# Fitting a helical minibinder to POP5

How can a small protein cover a greasy surface that is flanked by charges? This site on ribonuclease P/MRP protein subunit POP5, from Eremoneura, mixes isoleucine, leucine and methionine with lysine, arginine and polar amides. A binder must shield the nonpolar groups from water while leaving the polar ones either solvated or paired.

Target sequence: MVRIKNRYIAVQIVPYTPTNTLRINDHTLSKCLLQNVEKYHGVYGLGLIENGFRVKYCNDRTKTAIIRCLHRGQKFISSVLPLITLIGDVRAKFRTLYIGATIIQCNKFIIKHQKQFLDKAMGQMASAKERQDLFKRVMEFDMDR

Starting binder sequence: MSSSSAKEIILEIALALLAIIIRILDKNDDDDEEWQDKIMKMFDEVINIILDVIESSSDDDDD

A model of the two together, with the target as the first chain:
């Protein structure tokens, strides 16, 4: 039994100026988080989080991401997230959506979040009712039939 | 088939793929992080395809 405990932090990225697509990827986000941990907690904090730290998911259209860290490193990540106002060259802030111990539960949260995002986006289309009805049929499709 | 009809077909296929991927993720009890990452990457790709279709349809609505 391994005693390593992970934490998965789902975040919303909120740009200062509204945009459809952020110019942010998992590399940009990783660099930003590590740099800010070093800025506020020094090389000590950076050393504690660098192992086990990874951006597991980043969608620049829905502006969501999942950050993995070791349980003992979570406080360093959580403490810098509210302080960040610049990610790469993009003015943005973070809003924490979910924190969990398993990737499965964090992924299930993100799936639900993205489905809600798609439902809203499809409702704004020219044939919104038709496409939204298709979306509901597909999302309710049950493979255990 | 017009460009609008092709976008509707692409949307139907992408939504069907999304449903399959979601079912695979829901049925998976294993915390295998590598497997989870691969499936979530596919999920994200399909999301982006759907959003591409949605955005091109919105551009057509300016009339």
């Amino acid at each position: 039994m391994v005693r390593i405990k992970n934490r998965y932090i789902a975040v919303q990225i909120v740009p200062y100026t509204p945009t459809n697509t952020l110019r942010i990827n998992d590399h940009t986000l990783s660099k930003c988080l590590l740099q800010n941990v070093e800025k506020y907690h020094g090389v000590y904090g950076l050393g504690l989080i660098e192992n086990g730290f990874r951006v597991k998911y980043c969608n620049d259209r829905t502006k969501t991401a999942i950050i993995r860290c070791l349980h003992r490193g979570q406080k360093f990540i959580s403490s810098v997230l509210p302080l960040i106002t610049l990610i790469g060259d993009v003015r943005a802030k973070f809003r924490t959506l979910y924190i969990g111990a398993t990737i499965i539960q964090c992924n299930k949260f993100i799936i639900k979040h993205q489905k809600q995002f798609l439902d809203k986006a499809m409702g704004q289309m020219a044939s919104a009712k038709e496409r939204q009805d298709l979306f509901k049929r597909v999302m309710e499709f049950d493979m255990d039939r | 088939m017009s460009s609008s009809s092709a976008k509707e077909i692409i949307l139907e296929i992408a939504l069907a793929l999304l449903a399959i991927i979601i079912r695979i993720l829901d049925k998976n009890d294993d915390d295998d992080e590598e497997w989870q990452d691969k499936i979530m990457k596919m999920f994200d790709e399909v999301i982006n395809i759907i959003l591409d279709v949605i955005e091109s349809s919105s551009d057509d609505d300016d009339d």

The binder has 63 residues, with two helices joined by a loop. Each round changes the best design so far and is compared with it. All structures and outcomes are predictions, with no affinity measurements behind them.

## Round 1: E55D

Problem: E55, in the binder's second helix, forms a salt bridge with target R61. What happens when it shortens to aspartate?

Solution: Predicted affinity is about the same, and the change is dropped. D55 still reaches R61, so either length appears to serve.

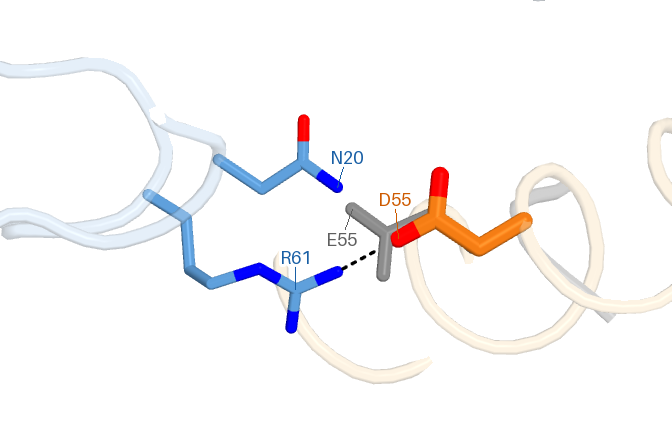
E55D beside target N20 and R61, with the old side chain gray, the new one orange and target residues blue. Throughout, dashed lines are the polar contacts of just the one model drawn; the text counts only contacts that most of the models share.

## Round 2: L15I and I22S

Problem: In the first helix, L15 touches target M122, L134, F135 and V138, while I22 meets target I111, K115 and M139. How do isoleucine and serine compare?

Solution: The pair comes out roughly level and is not kept. I15 loses only L134, S22 trades its packing for a hydrogen bond to K115, and binder I47 gains target Q114. Gains may offset losses.

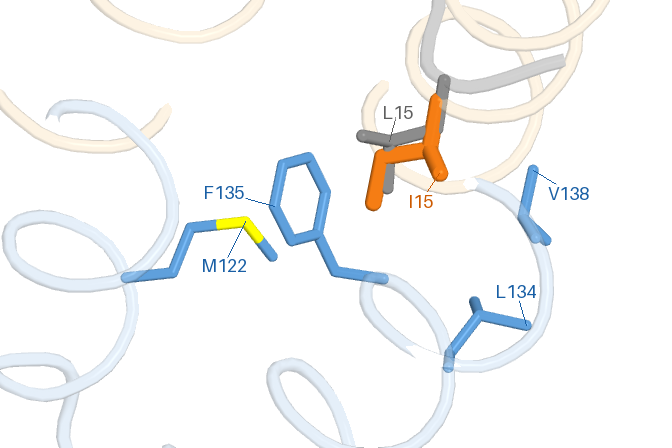
L15I among target M122, L134, F135 and V138.

## Round 3: I47L

Problem: I47, midway along the second helix, rests against target L118. Does its isomer leucine behave differently?

Solution: Predicted affinity increases, and I47L is carried forward. L47 touches target Q114 as well as L118, although binder M40 loses target I110 and binder L51 loses L118. Branching farther from the backbone probably fits this spot better.

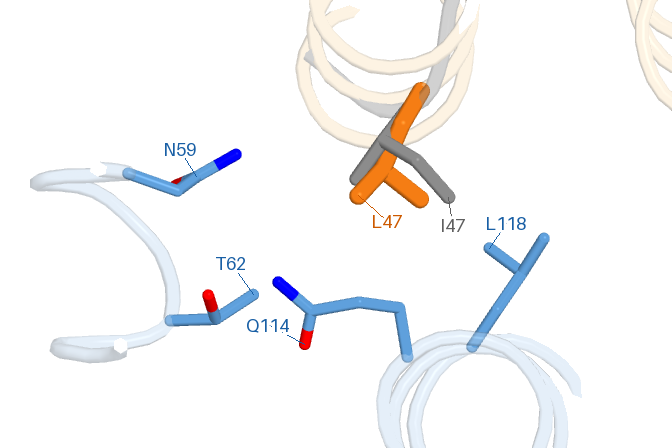
I47L near target N59, T62, Q114 and L118.

## Round 4: L11P

Problem: L11, in the first helix, lies against target M122, M125 and R131. What does proline do here?

Solution: It comes out behind in the prediction, so leucine stays. P11 makes no lasting target contact and, lacking a backbone amide hydrogen, may also disturb the helix.

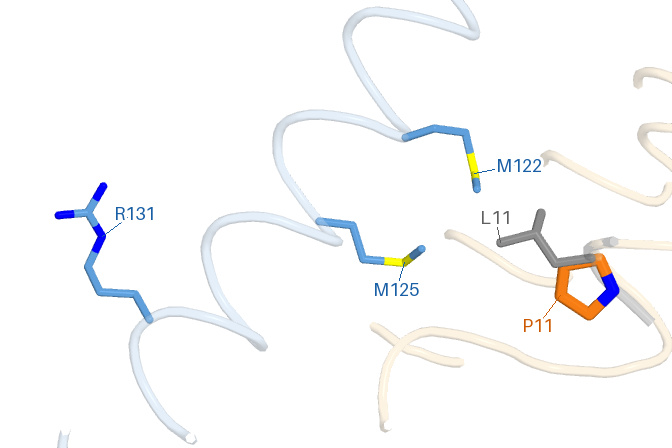
L11P with target M122, M125 and R131.

## Round 5: E33G and L47G

Problem: E33, early in the second helix, hydrogen-bonds to target Y8 and pairs with target K56 and R68. Binder L47 touches target Q114 and L118. What if both become glycine?

Solution: Predicted affinity decreases sharply, and the pair is discarded. Neither glycine holds a contact and the binder shifts, separating its L15 from target L134 and its N48 from target N59. Lost side chains and a floppier helix could both contribute.

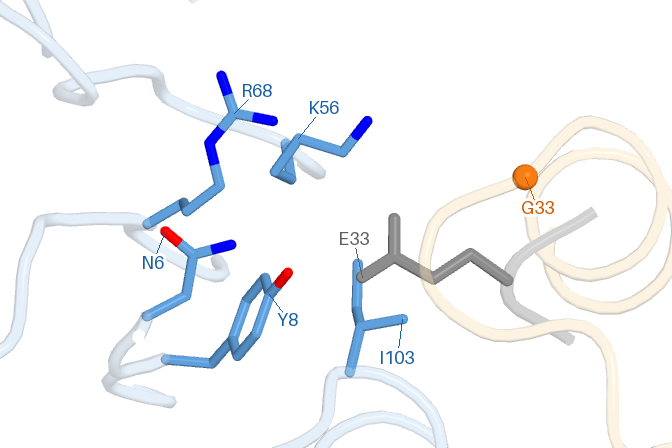
E33G near target Y8, K56, R68 and I103.

## Round 6: A19Y and E33F

Problem: A19, in the first helix, touches target V138, while binder E33 engages target Y8, K56 and R68. How do aromatic rings fare at these positions?

Solution: The prediction puts this design behind, and neither change stays. Y19 reaches target R137, V138 and F141, but F33 finds no steady partner. Binder E12 also nears the like-charged target E130. Losing glutamate's polar network is a plausible cause, though it is not tested alone.

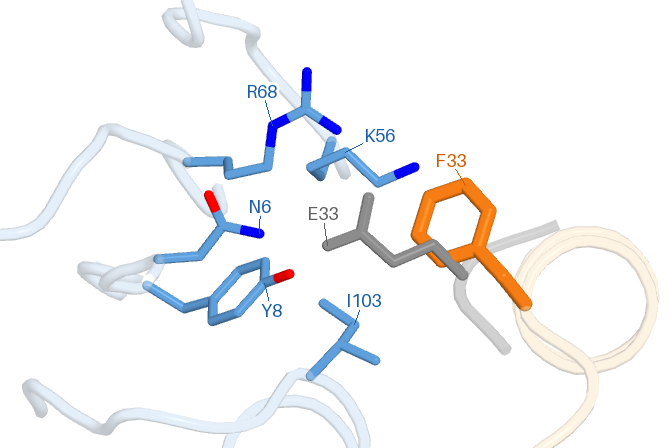
E33F near target Y8, K56, R68 and I103.

## Round 7: N28A and F43Y

Problem: The binder's loop residue N28 grazes target I104, and F43, in its second helix, contacts target I111 and Q114. What follows from trimming one and giving the other a hydroxyl?

Solution: The pair comes out ahead in the prediction and joins the best design so far. A28 has no stable contact, while Y43 keeps I111 and hydrogen-bonds to Q114. Binder D26 gains a salt bridge to target K108, and binder L25 and D30 settle against I104, as some first-helix packing is lost. Tyrosine seems suited to this partly polar spot, but either change could be responsible.

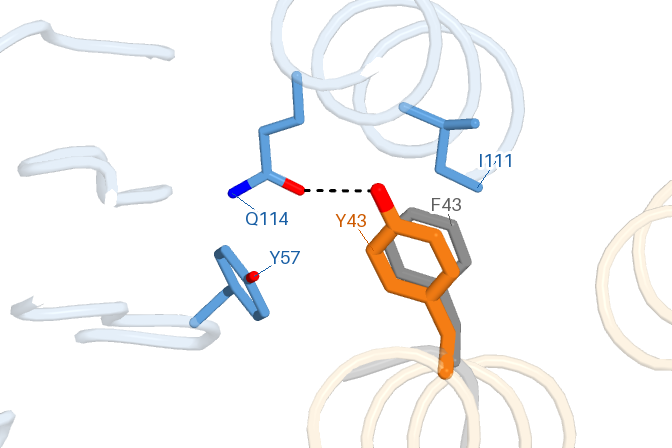
F43Y with target Y57, I111 and Q114.

## Round 8: Y43N and L51D

Problem: Y43 engages target I111 and Q114, and L51, farther along the helix, leans on target R61 and F117. What do smaller polar residues bring?

Solution: A large decrease in predicted affinity rules them out. N43 keeps the same partners and D51 forms a salt bridge with R61, but F117 is released and binder E8 loses target R131. Reduced nonpolar burial may outweigh the new charge pair.

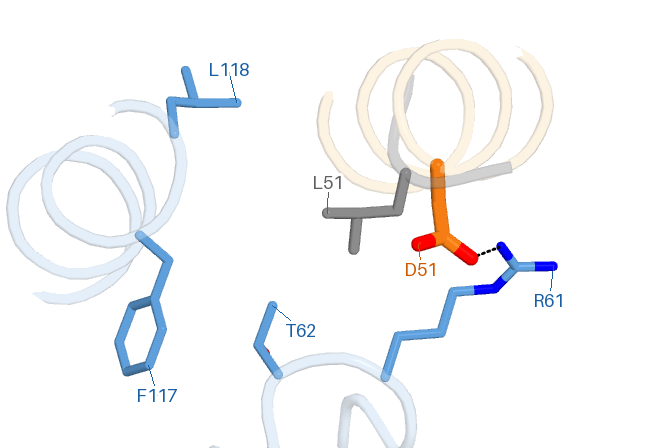
L51D beside target R61, T62, F117 and L118.

## Round 9: K7H

Problem: K7, early in the first helix, has no persistent target contact. Does histidine alter anything?

Solution: Predicted affinity holds steady, and lysine remains. H7 is equally unengaged, which probably explains the tie.

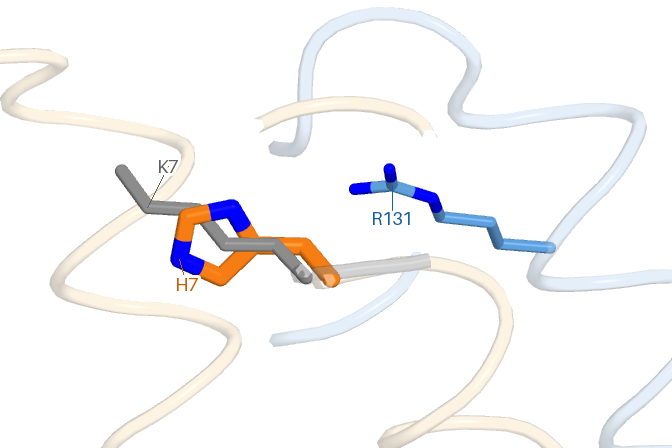
K7H with target R131.

## Round 10: E55D

Problem: E55 still pairs with target R61. How does aspartate fare now that the binder carries A28, Y43 and L47?

Solution: The prediction is again about level, so E55 stays. D55 preserves the salt bridge, apparently adding nothing new.

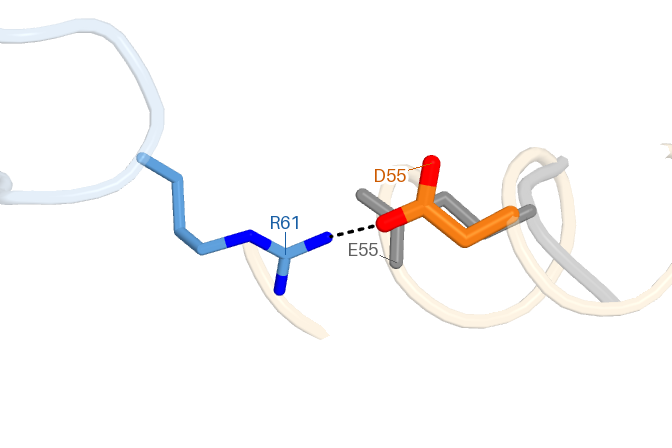
E55D beside target R61.

## Round 11: D44M and D52Y

Problem: On the second helix, D44 hydrogen-bonds to target Y57 and N59, and D52 pairs with target R61. What happens with larger, uncharged side chains?

Solution: Predicted affinity decreases, and both aspartates stay. M44 touches target N59 and Q114 without those hydrogen bonds, and Y52 only brushes R61. The new packing probably fails to repay the lost polar interactions.

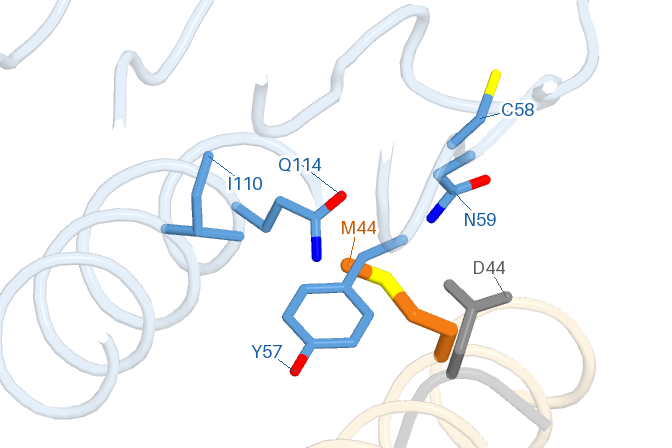
D44M among target Y57, N59, I110 and Q114.

## Round 12: D26M and D52S

Problem: D26, late in the first helix, forms salt bridges with target K108 and R145, as binder D52 does with target R61. How do methionine and serine compare?

Solution: They come out behind in the prediction and are dropped. M26 lies against target K108 and M143, while S52 scarcely reaches R61. As in round 11, D52 is gone and binder L47 loses target L118, a suggestive overlap that does not isolate the cause.

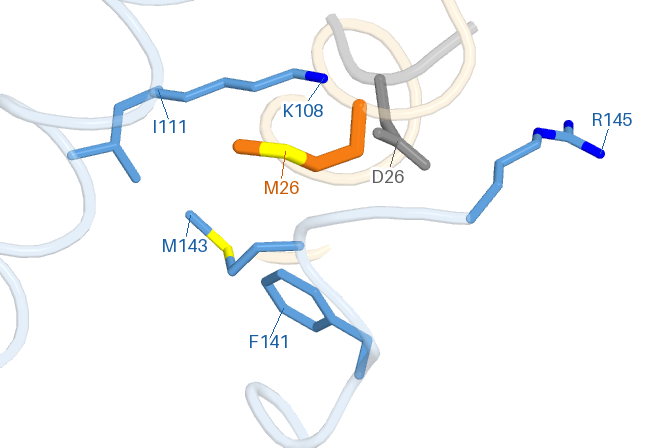
D26M near target K108, M143 and R145.

## Round 13: N48W

Problem: N48, in the second helix, hydrogen-bonds to target N59. What does tryptophan do in its place?

Solution: Predicted affinity changes little, and N48 is retained. W48 rests on target D60 and R61, perhaps compensating for the missing hydrogen bond.

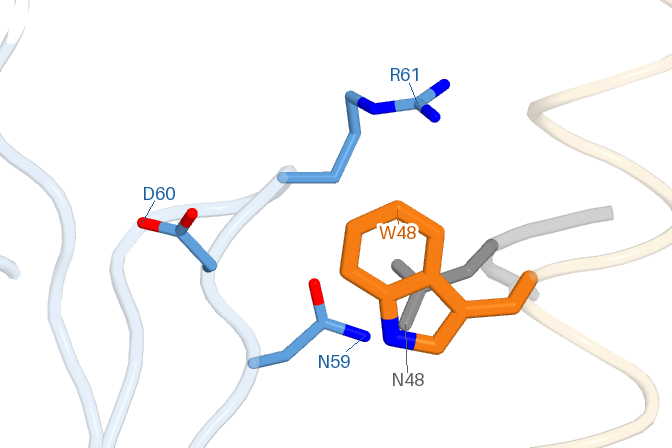
N48W with target N59, D60 and R61.

## Round 14: E12I and I22F

Problem: On the first helix, E12 now has no steady partner, and I22 touches target I111. What comes of more hydrophobic bulk?

Solution: This pair falls behind in the prediction and is set aside. I12 stays unengaged and F22 still touches I111. Despite some new packing elsewhere, binder E8 loses its salt bridge to target R131, which may contribute. The contacts at the changed positions offer no explanation.

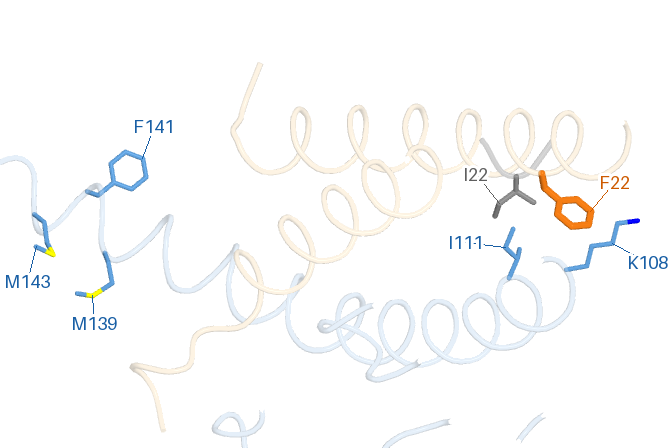
I22F near target K108, I111, M139 and F141.

## Round 15: E55V

Problem: Binder E55 forms a salt bridge with target R61. What if valine removes the charge?

Solution: The designs are about even in the prediction, and E55 stays. V55 makes no lasting contact, while binder N48 gains R61 and binder L47 gains target Q114. This salt bridge appears dispensable.

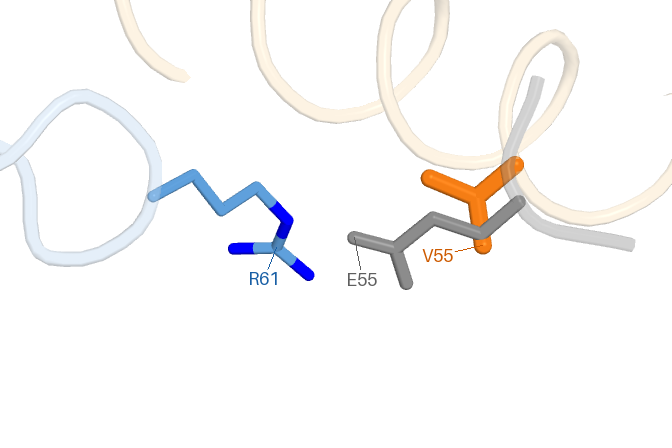
E55V beside target R61.

## Round 16: S57I and S58I

Problem: Late in the second helix, S57 skims target M125 and S58 has no steady contact. How do isoleucines fare here?

Solution: Predicted affinity increases, and both are kept. I57 meets M125, I58 meets target Q124 and M125, and binder D61 gains a hydrogen bond to the backbone of target A126. Together, the changes probably extend the buried nonpolar surface.

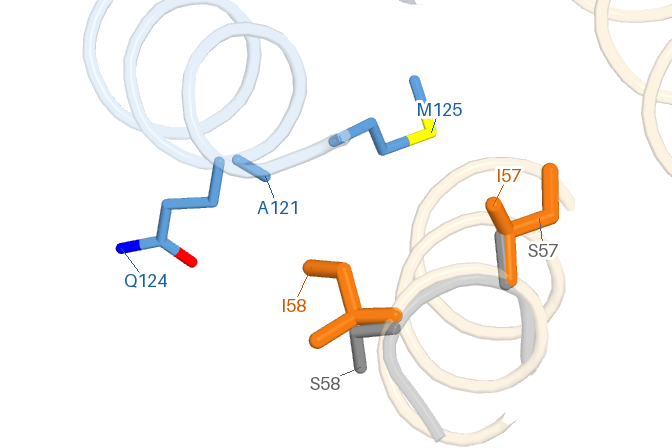
S57I and S58I with target A121, Q124 and M125.

## The design with N28A, F43Y, I47L, S57I and S58I

The round 16 design is the best overall. It comes out far ahead of the start in the prediction, and its interface is modelled with confidence.

Final sequence: MSSSSAKEIILEIALALLAIIIRILDKADDDDEEWQDKIMKMYDEVLNIILDVIESIIDDDDD

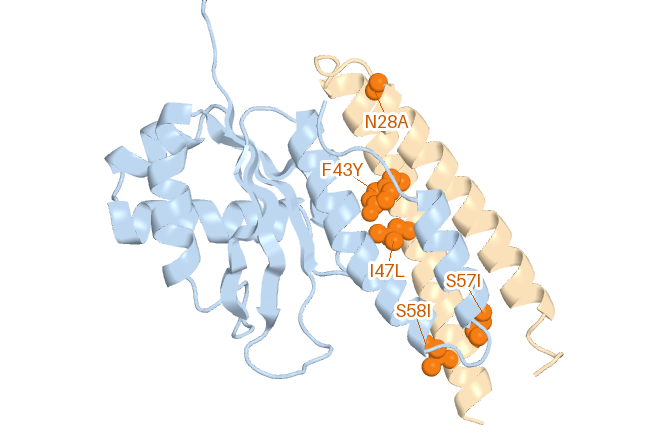
The final complex, with the target pale blue, the binder pale orange and side chains that differ from the start as orange spheres.

## What POP5 wants from a binder

The predictions favor a long, largely nonpolar face on the binder's second helix: leucine at 47 against target Q114, tyrosine at 43 spanning target I111 and Q114, leucine at 51, and isoleucines at 57 and 58 over target M125. Binder L11 joins in from the first helix. Binder M40, I50 and I54 also line the interface, though they are untested.

They also favor acidic binder residues facing the target's basic and polar groups: E33 at target Y8, K56 and R68; D44 at target Y57 and N59; D26 at target K108 and R145; and D52 at target R61. That evidence comes from paired changes, so individual contributions remain uncertain. Binder positions 7, 48 and 55 tolerate the replacements tried.

The predictions argue against proline or glycine at helical contact positions, trading those acids for uncharged residues, shrinking 43 and 51 together to small polar side chains, and adding hydrophobic bulk that reaches no new target surface.